The target is the ParE toxin of the parDE type II toxin-antitoxin system from Spirochaetaceae.

Target sequence: MNYGLEIHYAVGDDLENGRLSYEQLRQGLGDELFAEVYSTMTRLQDNPLLFQKRYGEFRIVVTKRFQYKIVYRVEEEKVYVIAVSHPRQHPTAWMERIE

Starting antibody Fv, numbered sequentially along each chain: VH: QVQLVQSGAEVKKPGSSVKVSCKTSGGTIRRALINWVRQAPGQGPEWMGRVYLYSGKTNYAQKFQGRITITADKSTSTAYMELSSLTSEDTAIYYCARAEAGFRSHIIDYWGQGTLVTVSS VL: QSVLTQPPSASGTPGQRVTISCSGSSSNSGRVFFNWYQHLPGTAPKLLMSSNDNRASGVPARFSGSKSGTSASLAISGLRSEDEADYYCASVGIFSTGWVFGGGTKLTVL

Here is the predicted structure of the unmutated complex.
């Protein structure tokens, strides 16, 4: 306990296609994706500096089950999640969100 | 200094549609998420959907899917909300409200004056 | 989809502390932010609190907010007659989707 958590507004959109896709496979599976992504973010709050910087100030953690990439930076004891991408997505598409 | 100015009150017949406008000023369109919220008499507010003013990307509440269309005209900094197949239960004050795109979009901090829509025969 | 339940009314005398509750469902435990709005008849709602406990700019320090699981609370200390208004809680998922509002609490200052 732990860093604050700030999530970019587009992260919900990042997850939407995945949620719908998994929900078509089985009712409730899309909610499990959301829960895993959120759980990974909250665990990240305890030790966000554990993962190396990959793109400037941004770091990447991969969720265990669904293998989604969480792209984040750390500033002033807060975790800023800028993107969550499917494992096969282009690795730098989120860079447009940087101001 | 951010302001949202909505179109005037409307009286509509059941089965028709209404389109409410929301002109924004004092902020930038790249940072504007425009939410639509209504409040019927004796009830709490109800979120209907939003649009990112710059891109036109929308999100709708499931209750209104199929009846609601939200659009954006970034050249005039104006959002529009259209609700079709009106019934008397759609009588309410309709608000537009702005949130910052980015990391604080859960904060709706500026509201329009509201638009009364009355649906009666 | 969730419901936020508020007491329909609350009251206090000048100088007292009043607390307004906002009770949510269990479906989004820990995955929501709570905002509070002050609403005076004939005006637009005014943001008081965001992100559970962050006071909006220009709001007096006697207003405070807190969250416990799926529930939130607004506290007003040093109650004043100008605090007489309707108060609404709102919640949204941390991915900024799924906005829900409470039914409101009418605060009377005796």
């Amino acid at each position: 306990m732990n860093y604050g958590l700030e999530i970019h507004y587009a992260v919900g959109d990042d997850l939407e296609n995945g949620r719908l896709s998994y929900e078509q496979l089985r009712q409730g599976l899309g909610d499990e994706l959301f829960a895993e992504v959120y759980s990974t973010m909250t665990r990240l709050q305890d030790n966000p500096l554990l993962f190396q910087k990959r793109y400037g100030e941004f770091r990447i953690v991969v969720t265990k089950r669904f293998q989604y990439k969480i792209v984040y930076r750390v500033e002033e004891e807060k975790v800023y999640v800028i993107a969550v991408s499917h494992p096969r997505q282009h690795p730098t598409a989120w860079m447009e969100r940087i101001e | 200094q951010v302001q949202l100015v909505q179109s005037g009150a409307e009286v509509k017949k059941p089965g028709s549609s209404v389109k409410v406008s929301c002109k924004t000023s004092g902020g930038t369109i790249r940072r504007a998420l425009i939410n639509w919220v209504r409040q019927a008499p004796g009830q709490g507010p109800e979120w209907m959907g939003r649009v990112y003013l710059y891109s036109g990307k929308t999100n709708y509440a499931q209750k209104f899917q199929g009846r609601i269309t939200i659009t954006a005209d970034k050249s005039t900094s104006t959002a529009y909300m259209e609700l079709s197949s009106l019934t008397s239960e759609d009588t309410a004050i309709y608000y537009c409200a702005r949130a910052e795109a980015g990391f604080r979009s859960h904060i709706i901090d500026y509201w329009g004056q509201g638009t009364l829509v009355t649906v009666s025969s | 989809q969730s419901v936020l339940t508020q007491p329909p009314s609350a009251s206090g005398t000048p100088g007292q502390r009043v607390t307004i509750s906002c009770s949510g469902s269990s479906s989004n435990s820990g995955r929501v932010f709570f905002n509070w709005y002050q609403h005076l008849p004939g005006t637009a709602p005014k943001l008081l609190m965001s992100s559970n406990d962050n006071r909006a700019s220009g709001v007096p320090a006697r207003f405070s907010g807190s969250k416990s699981g799926t529930s939130a609370s607004l506290a007003i200390s040093g109650l004043r007659s100008e605090d007489e208004a309707d108060y609404y809680c709102a919640s949204v998922g941390i991915f900024s989707t799924g906005w829900v509002f409470g039914g409101g609490t009418k605060l009377t200052v005796l």

All structures and effects on binding here are computed predictions, not measurements.

Problem: Does heavy-chain G102P make the starting design a stronger or weaker binder?

Solution: Stronger, by prediction, so it becomes the current lead. In CDR-H3, proline keeps glycine's backbone hydrogen bond to target Y9 and adds packing against H8 and Y9. Its ring probably also steadies the loop.

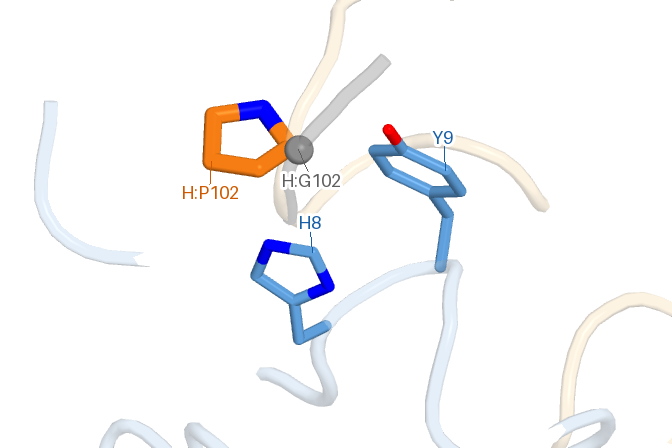
Heavy-chain G102P beside target H8 and Y9, with the old side chain gray, the new one orange and target residues blue. The close-ups each come from a single predicted structure, whose polar contacts are dashed; the text follows the consensus of the predictions, so the two can differ.

Problem: After heavy-chain D109K, does binding go down?

Solution: Yes, predicted binding falls sharply. Neither residue at this CDR-H3 position holds a target contact, yet heavy-chain L33 and R50 lose touch with target Y9. The charge reversal may act indirectly, through loop shape.

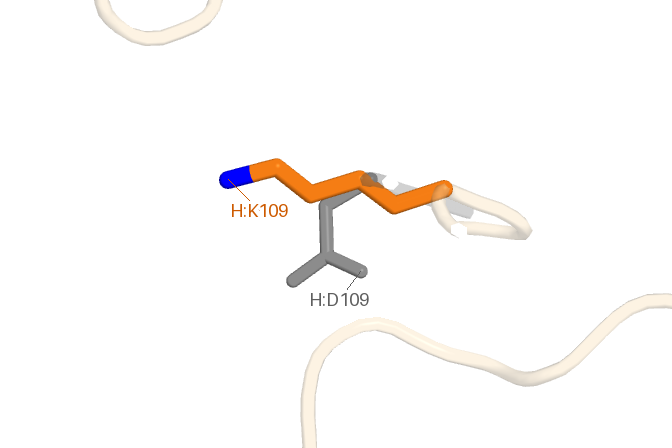
Heavy-chain D109K, with no target residue near enough to draw.

Problem: Is heavy-chain H106K + light-chain I94W an improvement or a regression?

Solution: A predicted improvement, and both swaps enter the current lead. In CDR-L3, isoleucine touches target Y38, whereas tryptophan also reaches L5, I7, M41 and Q45. Heavy-chain 106 makes no steady contact either way. A broad ring suits this largely hydrophobic patch, though the swaps are not tested separately.

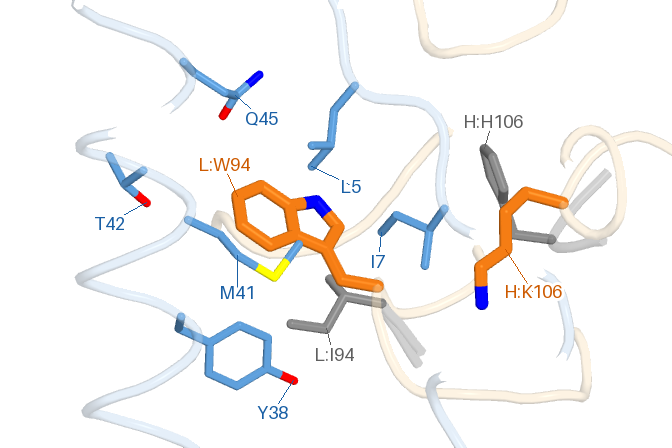
Light-chain I94W and heavy-chain H106K, with target L5, I7, Y38, M41 and Q45.

Problem: Should heavy-chain F103L + light-chain R31Y + F33M raise any concern about binding?

Solution: Yes, binding is predicted to worsen. Heavy-chain L103 keeps target H8, Y80 and I82 and gains a backbone hydrogen bond to I7, but gives up phenylalanine's packing on E6 and I7. The CDR-L1 replacements keep their partners: target Y38 for position 31, L5 and I7 for 33. Lost aromatic surface is one possible cause.

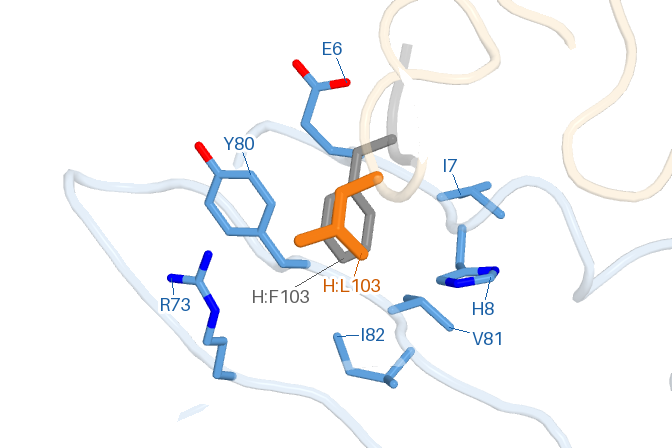
Heavy-chain F103L among target E6, I7, H8, Y80 and I82.

Problem: If heavy-chain S105T were the only difference from the current lead, would binding stay the same?

Solution: No, it is expected to decrease greatly. Both residues lie against target Y9, but heavy-chain L33 loses Y9 and heavy-chain N59 loses its hydrogen bond to target D13. Threonine's extra methyl may crowd CDR-H3.

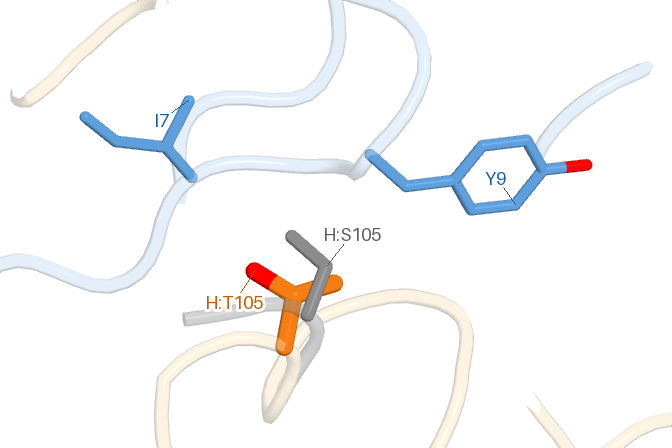
Heavy-chain S105T near target I7 and Y9.

Problem: Explain whether heavy-chain R104V + light-chain R31N gains or loses affinity.

Solution: It loses much of its predicted affinity. Valine removes a positive charge near target K78, bonds to the I7 backbone and packs against Y9, while heavy-chain S105 loses Y9. Light-chain N31 still meets target Y38. These mostly favorable contacts do not explain the drop.

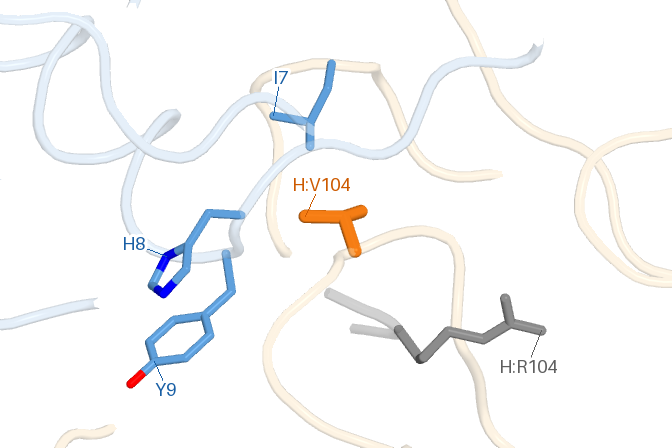
Heavy-chain R104V by target I7, H8 and Y9, with the old binder laid onto the new pose.

Problem: Would you call heavy-chain Y52S + light-chain F33L a stronger or weaker binder?

Solution: Weaker, as modelled. In CDR-H2, serine only grazes target Y9, where tyrosine rests against it. Light-chain L33 loses phenylalanine's contacts with target L5 and I7. Both swaps trade a ring for less surface, so either could be responsible.

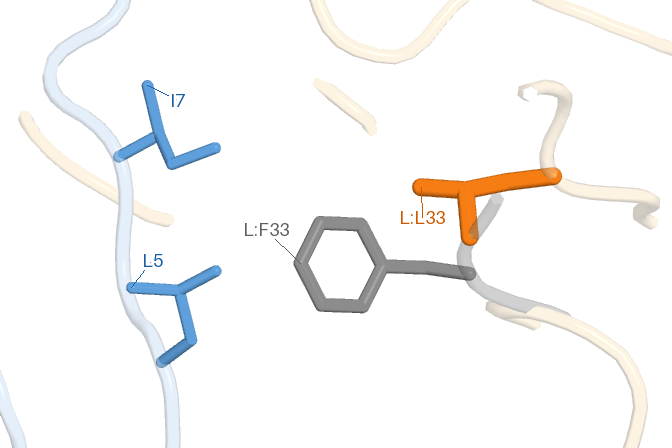
Light-chain F33L with target L5 and I7.

Problem: Does binding go down with heavy-chain S105G + light-chain R31N + W94I?

Solution: Yes, the prediction goes down. Heavy-chain G105 leaves target Y9, and light-chain N31 stays on Y38. Light-chain I94 keeps target I7 and Y38 but cannot reach L5, M41 or Q45. Thinner packing plausibly costs this mutant.

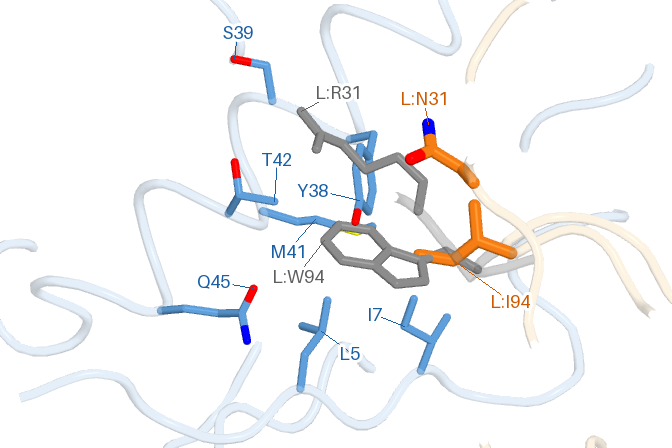
Light-chain W94I and R31N with target L5, I7, Y38, M41 and Q45.

Problem: Does heavy-chain Y52I + light-chain R31L improve on the current lead or regress?

Solution: It regresses heavily in the prediction. The new residues keep their respective partners, target Y9 and Y38, but light-chain F33 comes away from target L5 and I7. The swaps may disturb neighboring packing.

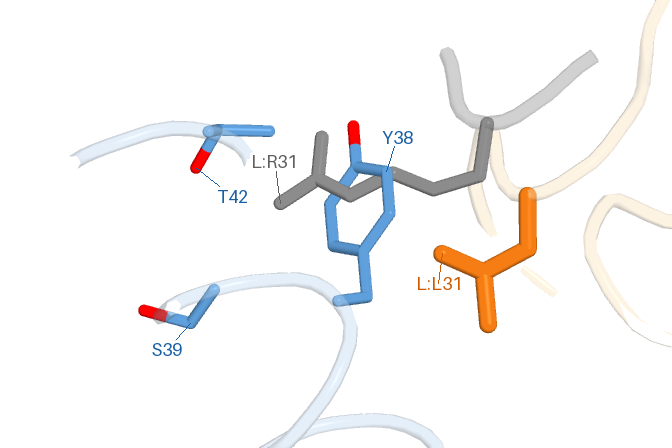
Light-chain R31L near target Y38, S39 and T42.

Problem: Is light-chain W94R any cause for concern?

Solution: Yes, predicted binding is far worse, and the mutant cannot be placed reliably on the target. Tryptophan covers target L5, I7, Y38, M41 and Q45. Burying a charge on this mostly nonpolar surface is probably costly.

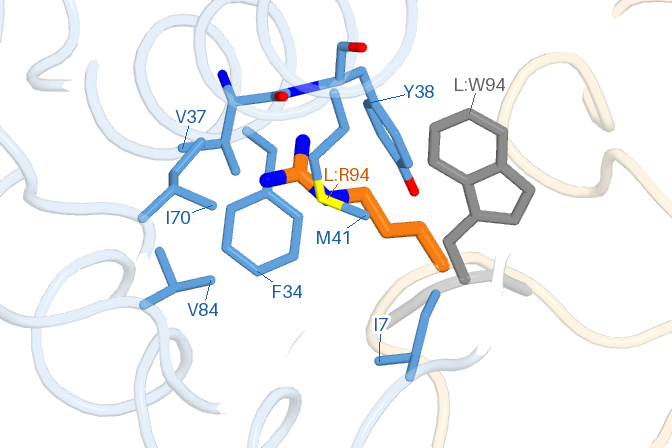
Light-chain W94R laid onto the earlier design's pose, near target I7, F34, V37, Y38 and M41.

Problem: With only heavy-chain Y52F + light-chain R31L changed, would binding remain the same?

Solution: No, a large decrease is predicted. The contacts with target Y9 and Y38 persist, but light-chain F33 again loses target L5 and I7. Keeping a ring at heavy-chain 52 brings no rescue, so suspicion falls on the shared light-chain R31L, although both mutants also lack tyrosine's hydroxyl.

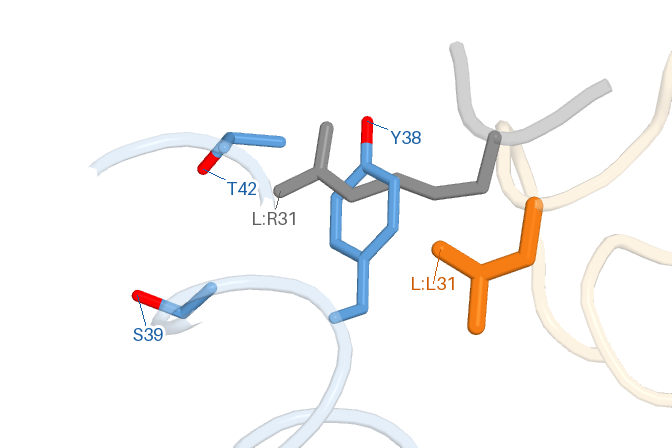
Light-chain R31L beside target Y38, S39 and T42.

Problem: Does heavy-chain P102S + light-chain R31E gain or lose affinity?

Solution: It loses predicted affinity. Serine retains the backbone bond to target Y9 but not proline's packing on H8 and Y9, and heavy-chain Y52 also loses Y9. Light-chain E31 still touches target Y38. This fits the earlier benefit of proline, though the charge reversal may contribute.

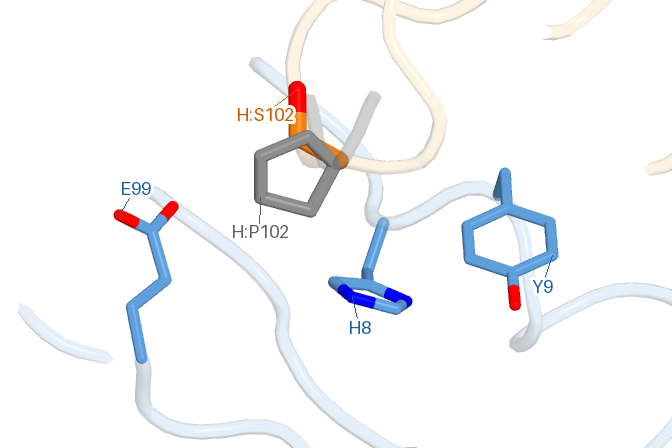
Heavy-chain P102S with target H8, Y9 and E99.

Problem: Would heavy-chain R104V + D109K + light-chain S29T bind more strongly or more weakly?

Solution: More strongly, by prediction, and all three swaps join the current lead. Heavy-chain V104 removes the like charge near target K78, bonds to the I7 backbone and packs against I7 and Y9. Heavy-chain S105 moves from target Y9 to hydrogen-bond with E6, and heavy-chain K106 forms a salt bridge with E6. Heavy-chain 109 and light-chain 29 make no steady contact before or after. Since R104V and D109K each appear in an earlier losing mutant, the gain seems to depend on the combination.

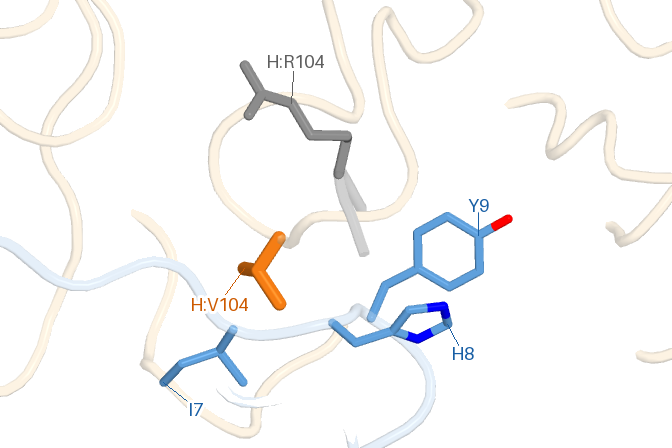
Heavy-chain R104V with target I7, H8 and Y9, the old binder overlaid on the new pose.

Problem: After heavy-chain L33K + F103I, does binding drop?

Solution: Yes, steeply in the prediction, and no dependable pose emerges. Lysine puts a charge where CDR-H1 leucine meets target Y9, while isoleucine replaces the ring lying on target E6, I7, H8, Y80 and I82. Either could unsettle the interface.

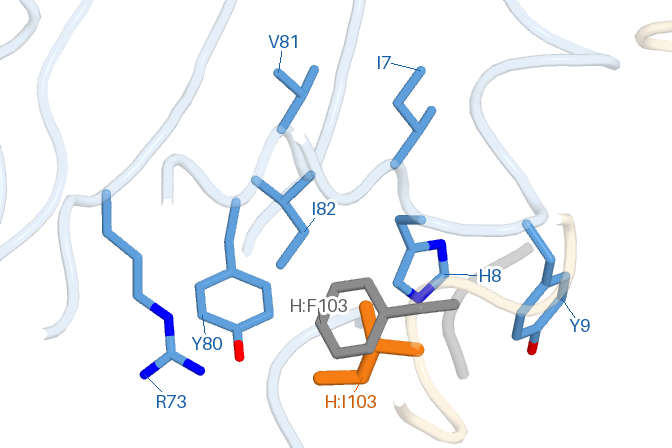
Heavy-chain F103I among target I7, H8, Y80 and I82.

Problem: Is heavy-chain R31T + F103I an improvement or a regression?

Solution: A large predicted regression, with a shifted pose. In CDR-H1, threonine loses arginine's hydrogen bonds to target Y9 and E99. Heavy-chain I103 only brushes target H8 and Y80, and the salt bridge from heavy-chain K106 to target E6 disappears. Isoleucine seems a poor substitute for the flat ring, though it is never tested alone.

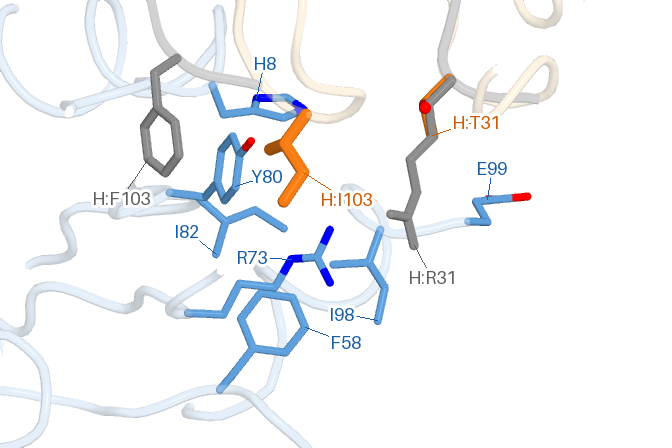
Heavy-chain F103I and R31T with target H8, Y80, I82 and E99, the old binder laid onto the new pose.

Problem: Should we worry about binding with heavy-chain Y54N + light-chain R31N + W94I?

Solution: Yes, it is predicted to worsen greatly. Heavy-chain 54 has no steady contact either way. Light-chain N31 loses target Y38, and light-chain I94 keeps I7 and Y38 but gives up L5 and M41. Reduced coverage of this patch is a likely cause.

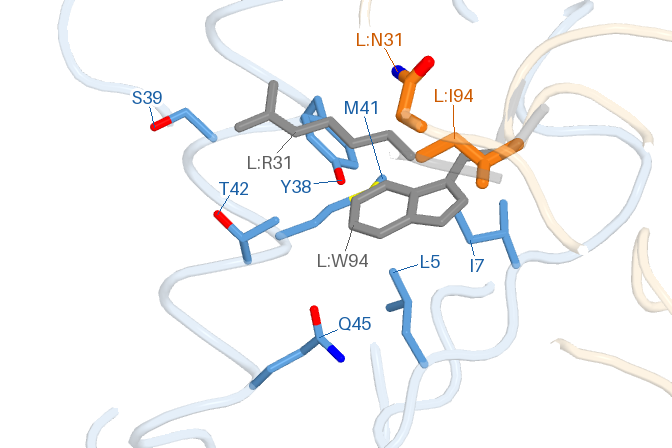
Light-chain W94I and R31N near target L5, I7, Y38 and M41.

Problem: If light-chain F33I + S51R were the only difference, would binding hold level?

Solution: No, it is expected to fall sharply. Isoleucine loses target L5 and I7. In CDR-L2, arginine trades serine's hydrogen bonds to target E6 and the L5 backbone for a salt bridge with E6, while bringing positive charge near K78. The new bridge apparently cannot offset these costs.

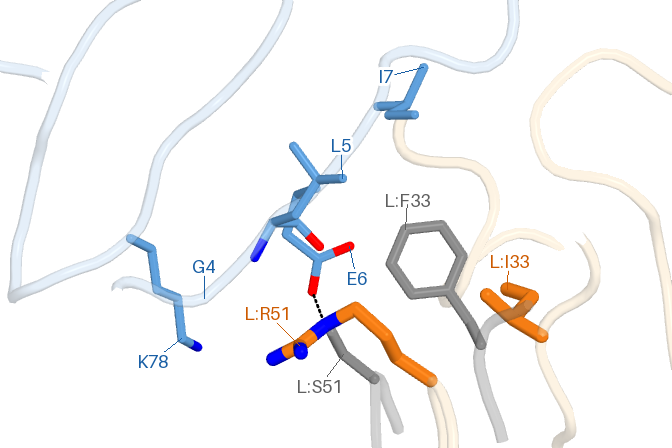
Light-chain S51R and F33I with target L5, E6, I7 and K78.

The best design, predicted to bind far better than the start, carries heavy-chain G102P + R104V + H106K + D109K and light-chain S29T + I94W.

Final sequences: VH: QVQLVQSGAEVKKPGSSVKVSCKTSGGTIRRALINWVRQAPGQGPEWMGRVYLYSGKTNYAQKFQGRITITADKSTSTAYMELSSLTSEDTAIYYCARAEAPFVSKIIKYWGQGTLVTVSS VL: QSVLTQPPSASGTPGQRVTISCSGSSSNTGRVFFNWYQHLPGTAPKLLMSSNDNRASGVPARFSGSKSGTSASLAISGLRSEDEADYYCASVGWFSTGWVFGGGTKLTVL

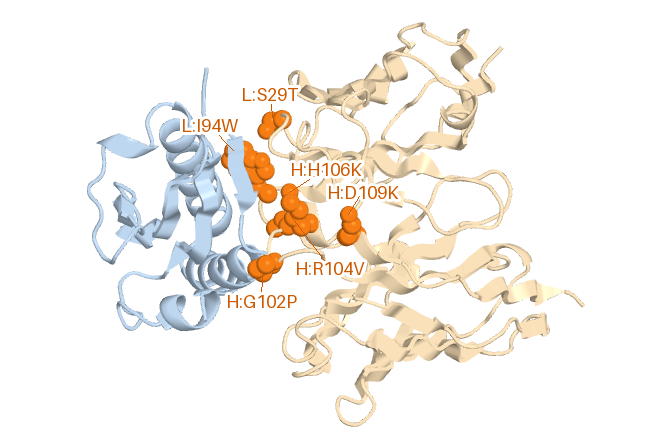
The final complex, with the target pale blue, the binder pale orange and side chains that differ from the start as orange spheres.

The predictions favor a binder that follows the target from L5 to Y9. Heavy-chain P102 and V104 supply backbone hydrogen bonds and compact nonpolar packing, F103 lays a ring against target H8, Y80 and I82, and heavy-chain L33 and Y52 help surround target Y9. Large aromatics suit the light chain: F33 on target L5 and I7, W94 reaching Y38 and M41, and F95 against V11, L15 and F34. Target E6 takes hydrogen bonds from the small heavy-chain S105 and light-chain S51, plus a salt bridge from heavy-chain K106.

The predictions argue against shrinking these aromatics, placing charge at light-chain 94 or adding a branch at heavy-chain 105. They also favor keeping light-chain R31 on target Y38, since every mutant replacing it fares worse, though always alongside other swaps. Heavy-chain V104 and K109 are favored only together, in the company of light-chain T29.